Biochemist: This site on TsaE, a bacterial tRNA threonylcarbamoyladenosine biosynthesis protein, mixes exposed nonpolar side chains with charges of both signs. How does a nanobody cover the greasy parts without burying a charge unpartnered?

The target is: MPSRRLLADETATRTAGGKLARLVKPPLFVALKGELGAGKTTFAGGFAAGLGHKGAVASPTFAMVNEYRKLTPRVVHMDLYRAGPLDLPGLALEEYFEDAGAVCLVEWPENAGDLLPKDRLEVTLHHAKEGRTLAWHGTGARSKALAAKWRP

The starting nanobody is: EVQLVESGGGVVQPGGSLRLSCAASGFTIGSFRMYWYRQAAGIERELIASIFPDLPPEYVKSVKGRFTISRDNSENTMYLQMNSLRAEDTGLYYCATSAFSEDLPLGVLHWGQGTLVTVSS

This is the structural model for those sequences.
Amino acid sequence: MPSRRLLADETATRTAGGKLARLVKPPLFVALKGELGAGKTTFAGGFAAGLGHKGAVASPTFAMVNEYRKLTPRVVHMDLYRAGPLDLPGLALEEYFEDAGAVCLVEWPENAGDLLPKDRLEVTLHHAKEGRTLAWHGTGARSKALAAKWRP
Amino acid sequence: EVQLVESGGGVVQPGGSLRLSCAASGFTIGSFRMYWYRQAAGIERELIASIFPDLPPEYVKSVKGRFTISRDNSENTMYLQMNSLRAEDTGLYYCATSAFSEDLPLGVLHWGQGTLVTVSS
């Protein structure tokens, strides 16, 4: 059963991302699920800011990948909205997913099909009447341990 | 509960046409990637077409130009128009989606039960 929490506003969503960032050790794969406008990029921005990133974070919808090489750990922010099933082999996504020195934050992870790492933290944001609902769970040993520690 | 129900399969002669339907419930088809797969006897399911909002549909080479995937968001239904059918198109046709569900892991598709297409003289 996923853990759940109400996030009152955009600041709460950003704060949840920052709190996660303080707990991470690479490698980590974070699957950011949710509809358009549900707060996934705000969450990613909070995460990056929690690691010391200065400036705006935009979803890399057209470029598919933004790398934050100066952060420790390095952050790879991906948006797979435009990734079709026939394009996946040519994108070499495994090179990013298997990077032991990086944390991957992936929006629209369902478009990666069976390429997703087995051990991943799944984070879901939904619109609610009063902000957003956040749900999360881990799928493997590392991600389950992280999910248990995270207090968004 | 995500559910997908295919219909429209049948027996046709080579060169003929069929239109398959995939009625969806438990999610909005306009929000998620939708797929058509087919399975010939003794072969694993193969992807043949996919559709996602605001992007062109995708087709494998063997059906491109002959098959057309489409959706009607008001009916929550996806379609596959199959023209110029060939014997090698014979198989069980499934629709699928990447829509979220608490019952399935991410990356595991939801499947319908399939509708049979037989192309024979």
């Amino acid at each position: 059963m996923p853990s759940r929490r109400l996030l009152a506003d955009e600041t709460a969503t950003r704060t949840a991302g920052g709190k996660l960032a303080r707990l991470v050790k690479p490698p980590l794969f974070v699957a950011l699920k949710g509809e358009l406008g549900a707060g996934k990029t705000t969450f990613a921005g909070g995460f990056a800011a929690g690691l010391g990133h200065k400036g705006a974070v935009a979803s890399p919808t057209f470029a598919m990948v933004n790398e934050y090489r100066k952060l420790t750990p390095r952050v790879v922010h991906m948006d797979l909205y435009r990734a079709g099933p026939l394009d996946l082999p040519g994108l070499a996504l495994e090179e990013y997913f298997e990077d032991a020195g990086a944390v991957c934050l992936v929006e629209w992870p369902e478009n990666a099909g069976d390429l997703l790492p087995k051990d991943r933290l799944e984070v879901t944001l939904h619109h609610a009447k009063e902000g957003r609902t956040l749900a999360w769970h881990g799928t493997g040993a590392r991600s389950k341990a992280l999910a248990a520690k995270w207090r968004p | 509960e995500v559910q997908l129900v295919e219909s429209g399969g049948g027996v046709v002669q080579p060169g003929g046409s069929l239109r398959l339907s995939c009625a969806a419930s438990g999610f909005t088809i306009g929000s998620f990637r939708m797929y058509w797969y087919r399975q010939a006897a003794g072969i694993e399911r193969e992807l043949i077409a996919s559709i996602f909002p605001d992007l062109p549909p995708e087709y494998v080479k063997s059906v491109k130009g002959r098959f057309t995937i489409s959706r009607d968001n008001s009916e929550n239904t996806m379609y596959l128009q199959m023209n110029s059918l060939r014997a090698e198109d014979t198989g069980l046709y499934y629709c699928a989606t990447s829509a979220f569900s608490e019952d399935l892991p991410l990356g595991v598709l939801h499947w319908g039960q399939g509708t049979l297409v037989t192309v024979s003289s």

Structural biologist: We can compare variants with the baseline, the best design so far. The structures and binding effects are credible, but all are computed rather than measured. Numbering runs sequentially along each chain, without an antibody scheme.

Biochemist: What does E58D+F100W do?

Structural biologist: The modelled interface improves, and this becomes the baseline. In CDR3, Phe100 lies against the target's Lys33 and Glu110. The larger Trp keeps both, reaches Gly34, Thr124 and His126, and hydrogen-bonds to Glu110. In CDR2, the shorter Asp58 eases away from the like charge of target Asp87. Either substitution could be responsible.

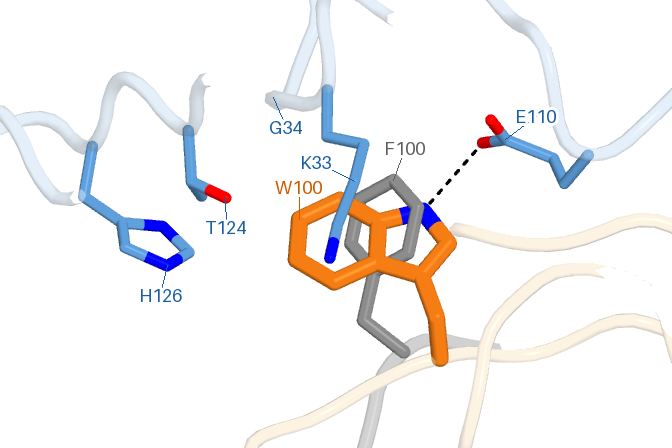
F100W is shown with the old side chain gray, the new one orange, and target Lys33, Gly34, Glu110, Thr124 and His126 blue. These views use one predicted model apiece and draw its polar contacts as dashes; the text follows the consensus of the predictions, so the two can differ.

Biochemist: And P53G+W100F+L106P?

Structural biologist: That is expected to reduce affinity sharply. In the baseline, binder Leu106 nestles among target Lys33, Pro109, Glu110, Leu116 and Glu122, its backbone bonding to Arg120. Proline may distort that arrangement, while Gly53 may loosen CDR2 and Phe100 lacks tryptophan's donor. The variant cannot be placed reliably, so these are inferences.

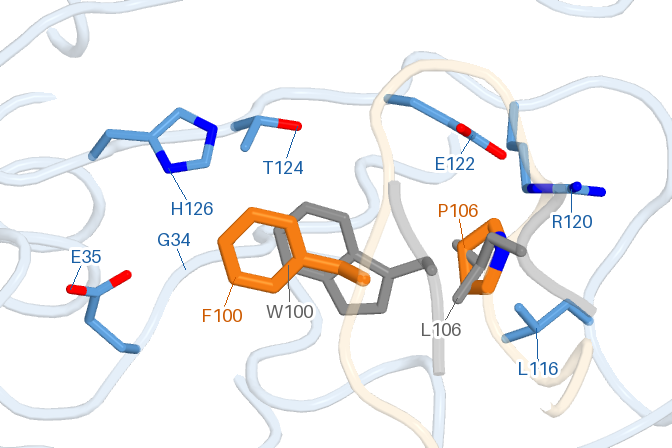
L106P and W100F appear with target Gly34, Leu116, Arg120, Glu122 and His126.

Biochemist: What about F52A+G107M?

Structural biologist: The modelled interface deteriorates severely, leaving no dependable binding geometry. Alanine removes the binder ring that rests against target Tyr81 and Trp108. Methionine may also crowd the spot where binder Gly107 skims target Gly113, Asp114 and Leu116.

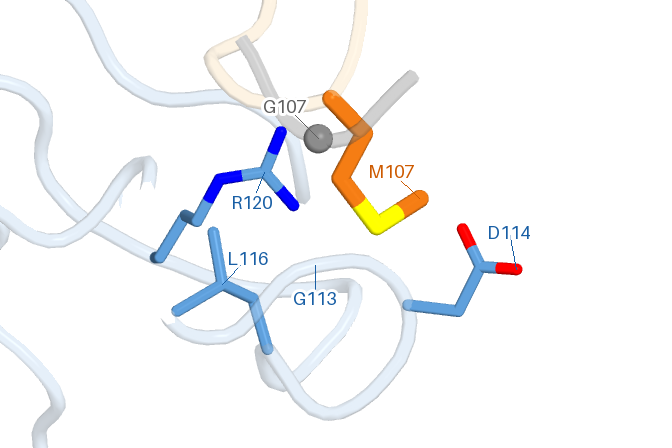
G107M is drawn beside target Gly113, Asp114, Leu116 and Arg120.

Biochemist: How does P53L+S98R+W100Y fare?

Structural biologist: It is expected to enhance affinity greatly, and all three substitutions enter the baseline. Binder Pro53 offers a backbone hydrogen bond to target Tyr81, whereas leucine lays a nonpolar side chain against Tyr81 and Trp108. Ser98 touches target Glu110, while the longer Arg reaches Gly113 and forms a salt bridge with Asp114. Tyr100 retains target Lys33 and Glu110 but gives up tryptophan's other contacts. The new packing and charge pairing plausibly drive the gain, though neither is isolated.

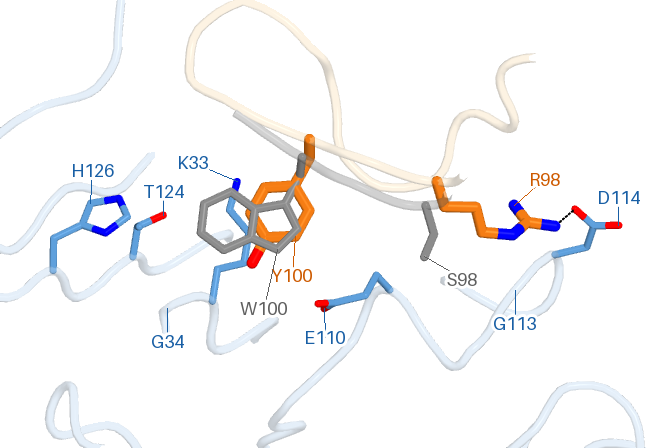
W100Y and S98R are shown with target Lys33, Glu110, Gly113 and Asp114.

Biochemist: What happens with F32Y+D58Q?

Structural biologist: The modelled interface deteriorates. Binder Asp58 sits near target Asp87 in this baseline, and Gln replaces that repulsion with hydrogen bonds to Asp87 and the Leu86 backbone. However, binder Val60 loses target Leu86, and Tyr32 loses phenylalanine's light touch on target Glu110. Those losses may outweigh the new bonds, but the contacts don't settle it.

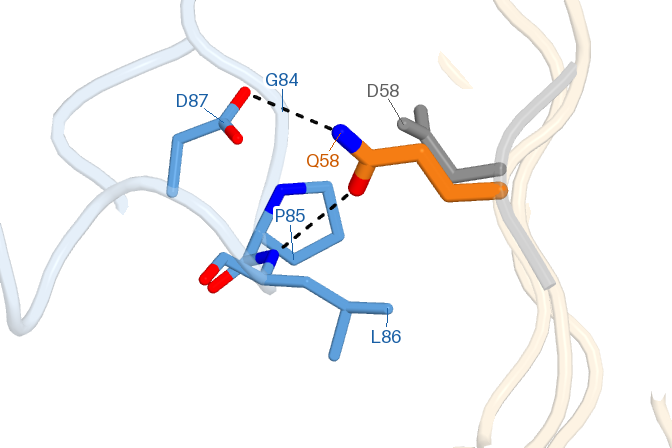
D58Q appears beside target Gly84, Pro85, Leu86 and Asp87.

Biochemist: And F32H+Y100F?

Structural biologist: This pair is expected to reduce affinity. Binder Phe100 meets target Lys33 and Glu110 just as tyrosine does, while His32 has no lasting contact. The cost could lie in the missing hydroxyl or in replacing Phe32.

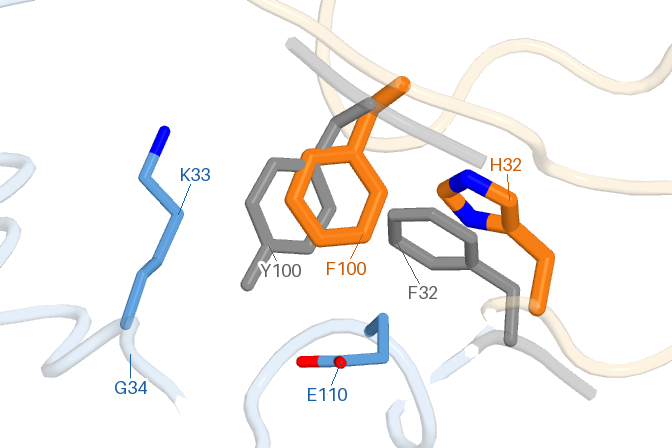
Y100F and F32H are drawn with target Lys33, Gly34 and Glu110.

Biochemist: What does R98S+L106N+G107R give?

Structural biologist: A large deterioration of the modelled interface, with the nanobody's placement uncertain. Serine cannot keep the salt bridge to target Asp114, and asparagine puts a polar amide where leucine meets target Pro109 and Leu116. Arg107 also demands far more room than glycine. Any of these could contribute.

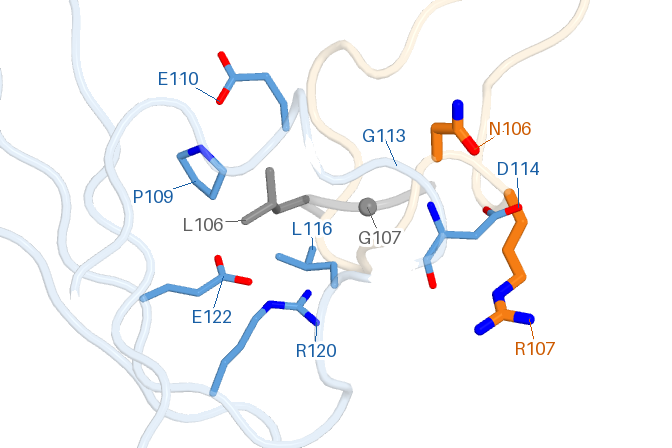
L106N and G107R are overlaid on the baseline pose near target Pro109, Asp114, Leu116 and Arg120.

Biochemist: How about D58E+Y100W?

Structural biologist: Predicted affinity is essentially unchanged, so the baseline stays. Trp100 regains its wider footprint and hydrogen bond to target Glu110, while Glu58 touches target Gly84 but remains near Asp87. Extra contacts need not mean a better interface, although opposing effects could be cancelling here.

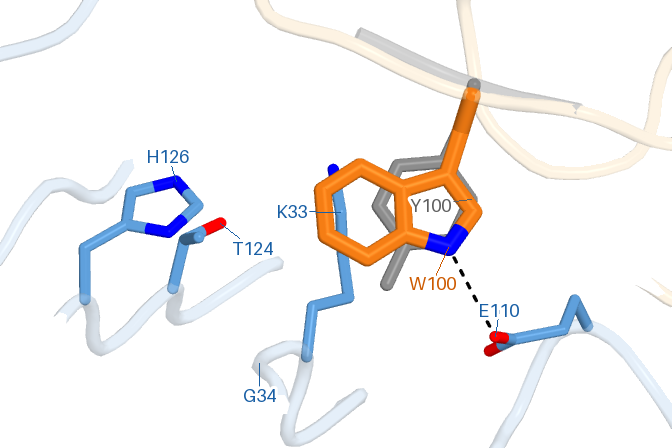
Y100W is shown among target Lys33, Gly34, Glu110, Thr124 and His126.

Biochemist: And S50M+Y100W+E102Q?

Structural biologist: Together they are expected to reduce affinity substantially. Neutral Gln102 loses the salt bridge to target Arg4. Met50 adds bulk at target Gly84 and Pro85, and binder Arg33 trades target Pro85 and Asn111 for a bond to the Tyr81 backbone. Since Trp100 is tolerated in the previous variant, the lost charge pair or this rearrangement is the likelier cause.

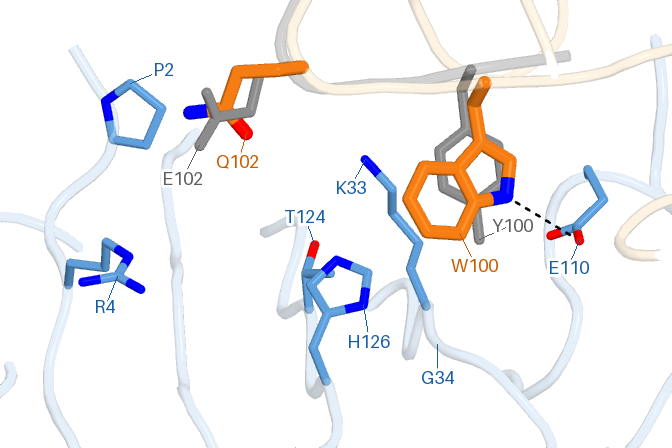
Y100W and E102Q appear with target Arg4, Lys33, Glu110 and Thr124.

Biochemist: What of Y35V+D54E+L55G?

Structural biologist: Here the modelled interface deteriorates. Valine only grazes target Pro85, which binder Tyr35 covers, and glycine gives up Leu55's contacts with target Tyr81 and Arg82. Either acid at binder position 54 merely brushes Tyr81, so lost packing seems the better explanation.

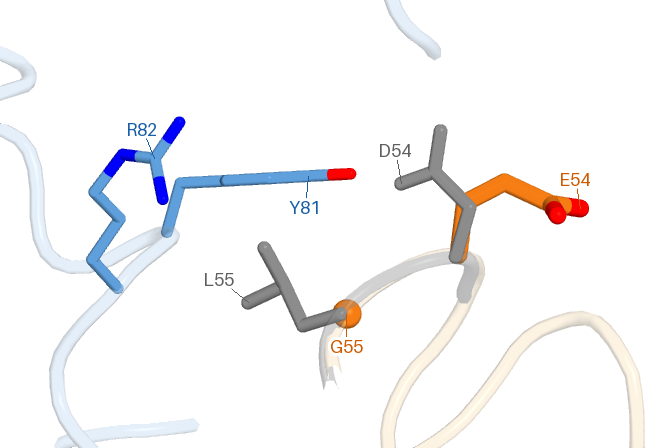
L55G and D54E are drawn beside target Tyr81 and Arg82.

Biochemist: How does F32R+R33K+Y100L compare?

Structural biologist: It is expected to reduce affinity markedly, and no trustworthy complex emerges. Binder Arg33 lies against target Pro85 and hydrogen-bonds to Asn111, a double role the shorter lysine may not fill. The variant also removes aromatic rings at binder positions 32 and 100, so the blame cannot be assigned.

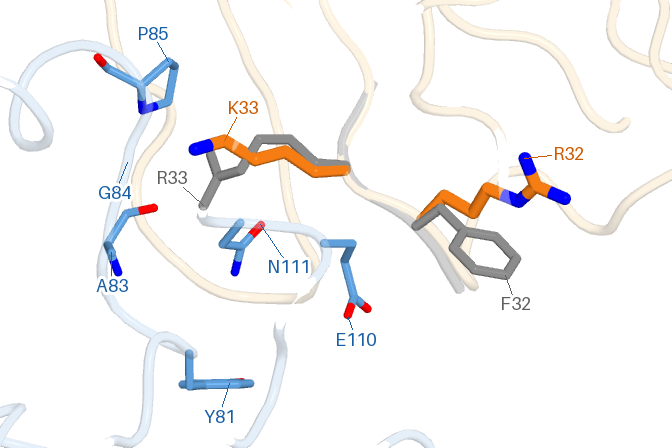
R33K and F32R are superimposed on the baseline pose beside target Tyr81, Pro85, Glu110 and Asn111.

Biochemist: And F32Y+P105S?

Structural biologist: The modelled interface deteriorates badly. Unlike proline, Ser105 hydrogen-bonds to target Arg120 and Glu122, and binder Asp103 gains a salt bridge with target Arg4. Yet binder Leu106 loses its backbone bond to Arg120, Leu47 leaves target Leu86, and Tyr32 makes no stable contact. Perhaps proline's rigidity holds CDR3 in shape; the contacts alone don't explain so large a drop.

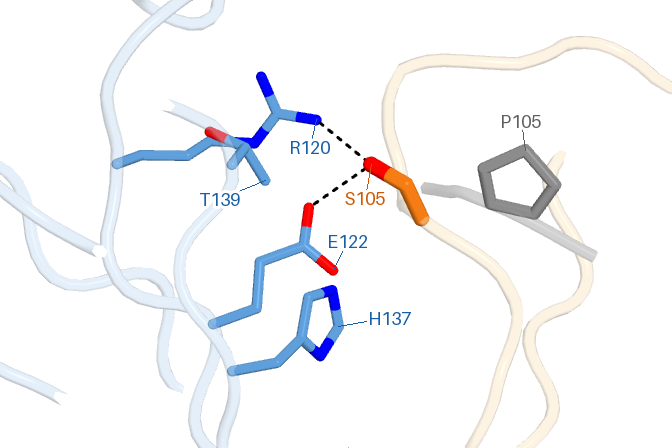
P105S is shown with target Arg120, Glu122, His137 and Thr139.

Biochemist: What follows from R33W+F52E+D58Y?

Structural biologist: A steep reduction in expected affinity, with no reliable orientation. Glu52 would bring a charge to where phenylalanine meets target Tyr81 and Trp108, a probable desolvation cost. Trp33 is unlikely to reproduce arginine's bond to target Asn111. What Tyr58 does near target Asp87 cannot be read.

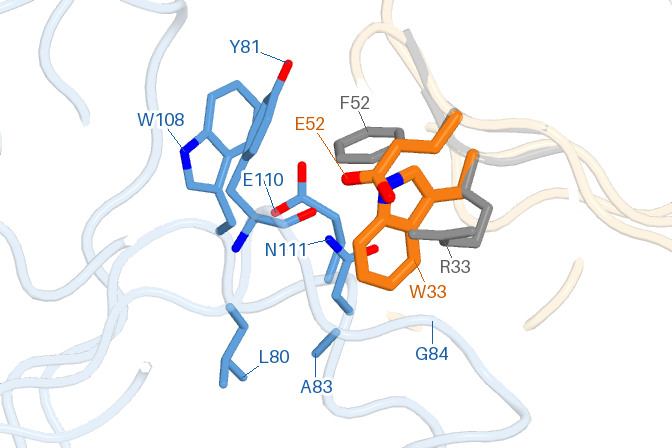
R33W and F52E are laid onto the baseline pose near target Tyr81, Trp108 and Asn111.

Biochemist: What about Y35W+S50V+R98H?

Structural biologist: The modelled interface deteriorates greatly, and the new contacts are unresolved. Binder Tyr35 and Ser50 both touch target Pro85, so enlarging both may crowd it. Histidine, shorter than arginine and mostly neutral, is a poor salt-bridge partner for target Asp114.

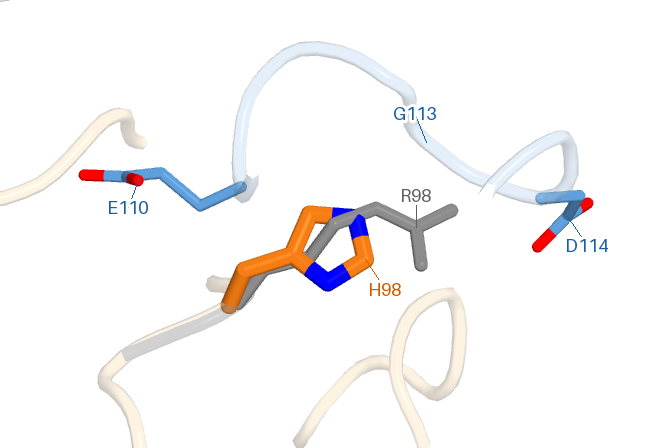
R98H is overlaid on the baseline pose with target Glu110, Gly113 and Asp114.

Biochemist: And R98H+E102W?

Structural biologist: That pair is expected to reduce affinity strongly. It removes the binder charges that pair with target Asp114 and Arg4. This suggests the salt bridges matter, though the variant's position is too uncertain to show what replaces them.

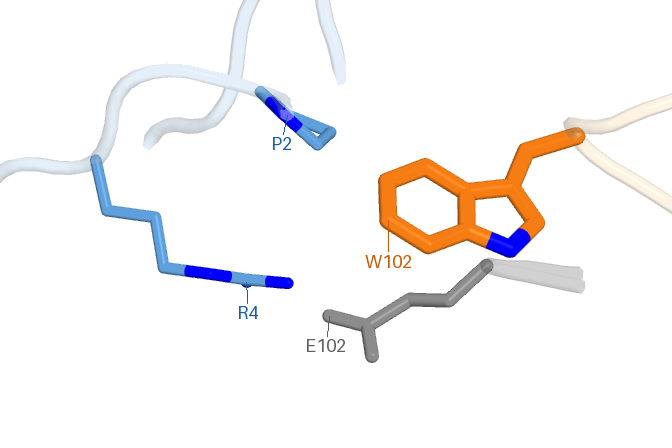
E102W is placed on the baseline pose beside target Pro2 and Arg4.

Biochemist: What does F32Q+Y100A do?

Structural biologist: The modelled interface deteriorates by a wide margin. Alanine cannot span the gap to target Lys33 and Glu110 as tyrosine does, and Gln32 loses the faint contact with Glu110. Losing the ring at 100 is the more visible cause, but both substitutions may count.

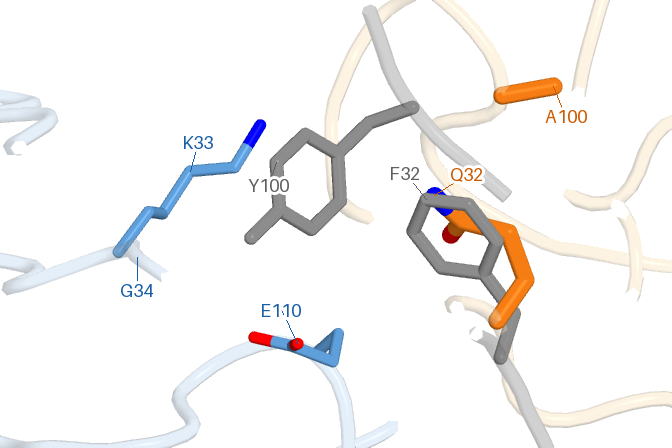
Y100A and F32Q appear with target Lys33, Gly34 and Glu110.

Biochemist: Which design comes out best overall?

Structural biologist: The one carrying P53L+E58D+S98R+F100Y relative to the start. It is expected to enhance affinity greatly, with moderate confidence in its predicted interface.

Its sequence is: EVQLVESGGGVVQPGGSLRLSCAASGFTIGSFRMYWYRQAAGIERELIASIFLDLPPDYVKSVKGRFTISRDNSENTMYLQMNSLRAEDTGLYYCATRAYSEDLPLGVLHWGQGTLVTVSS

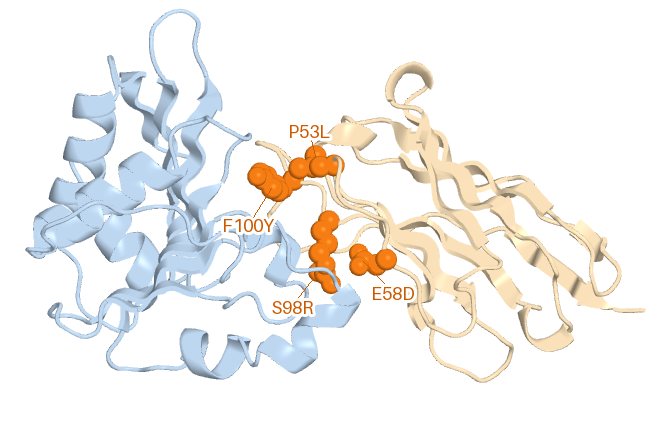
The whole complex shows the target in pale blue and the binder in pale orange, with side chains that differ from the start as orange spheres.

Biochemist: So what does this target want from a binder?

Structural biologist: The predictions favor nonpolar packing supported by matched charges, though every variant changes several residues, so individual roles are inferred. Binder Phe52, Leu53 and Leu55 cover the target's Tyr81 and Trp108 patch. Binder Tyr35, Leu47, a small Ser50 and Arg33 surround target Pro85, with the arginine also bonding to Asn111.

In CDR3, they favor Arg98 opposite target Asp114, Glu102 opposite target Arg4, Tyr or Trp at 100 against target Lys33 and Glu110, and a hydrophobic Leu106 by target Pro109 and Leu116. Either acid seems acceptable at binder position 58.

They argue against shrinking the nonpolar anchors or making them polar, neutralizing the salt bridges, and adding bulk at binder positions 50 or 107. They also favor keeping the binder's Phe32 and Pro105: these make little direct contact, yet every variant replacing either fares worse, even when it gains hydrogen bonds.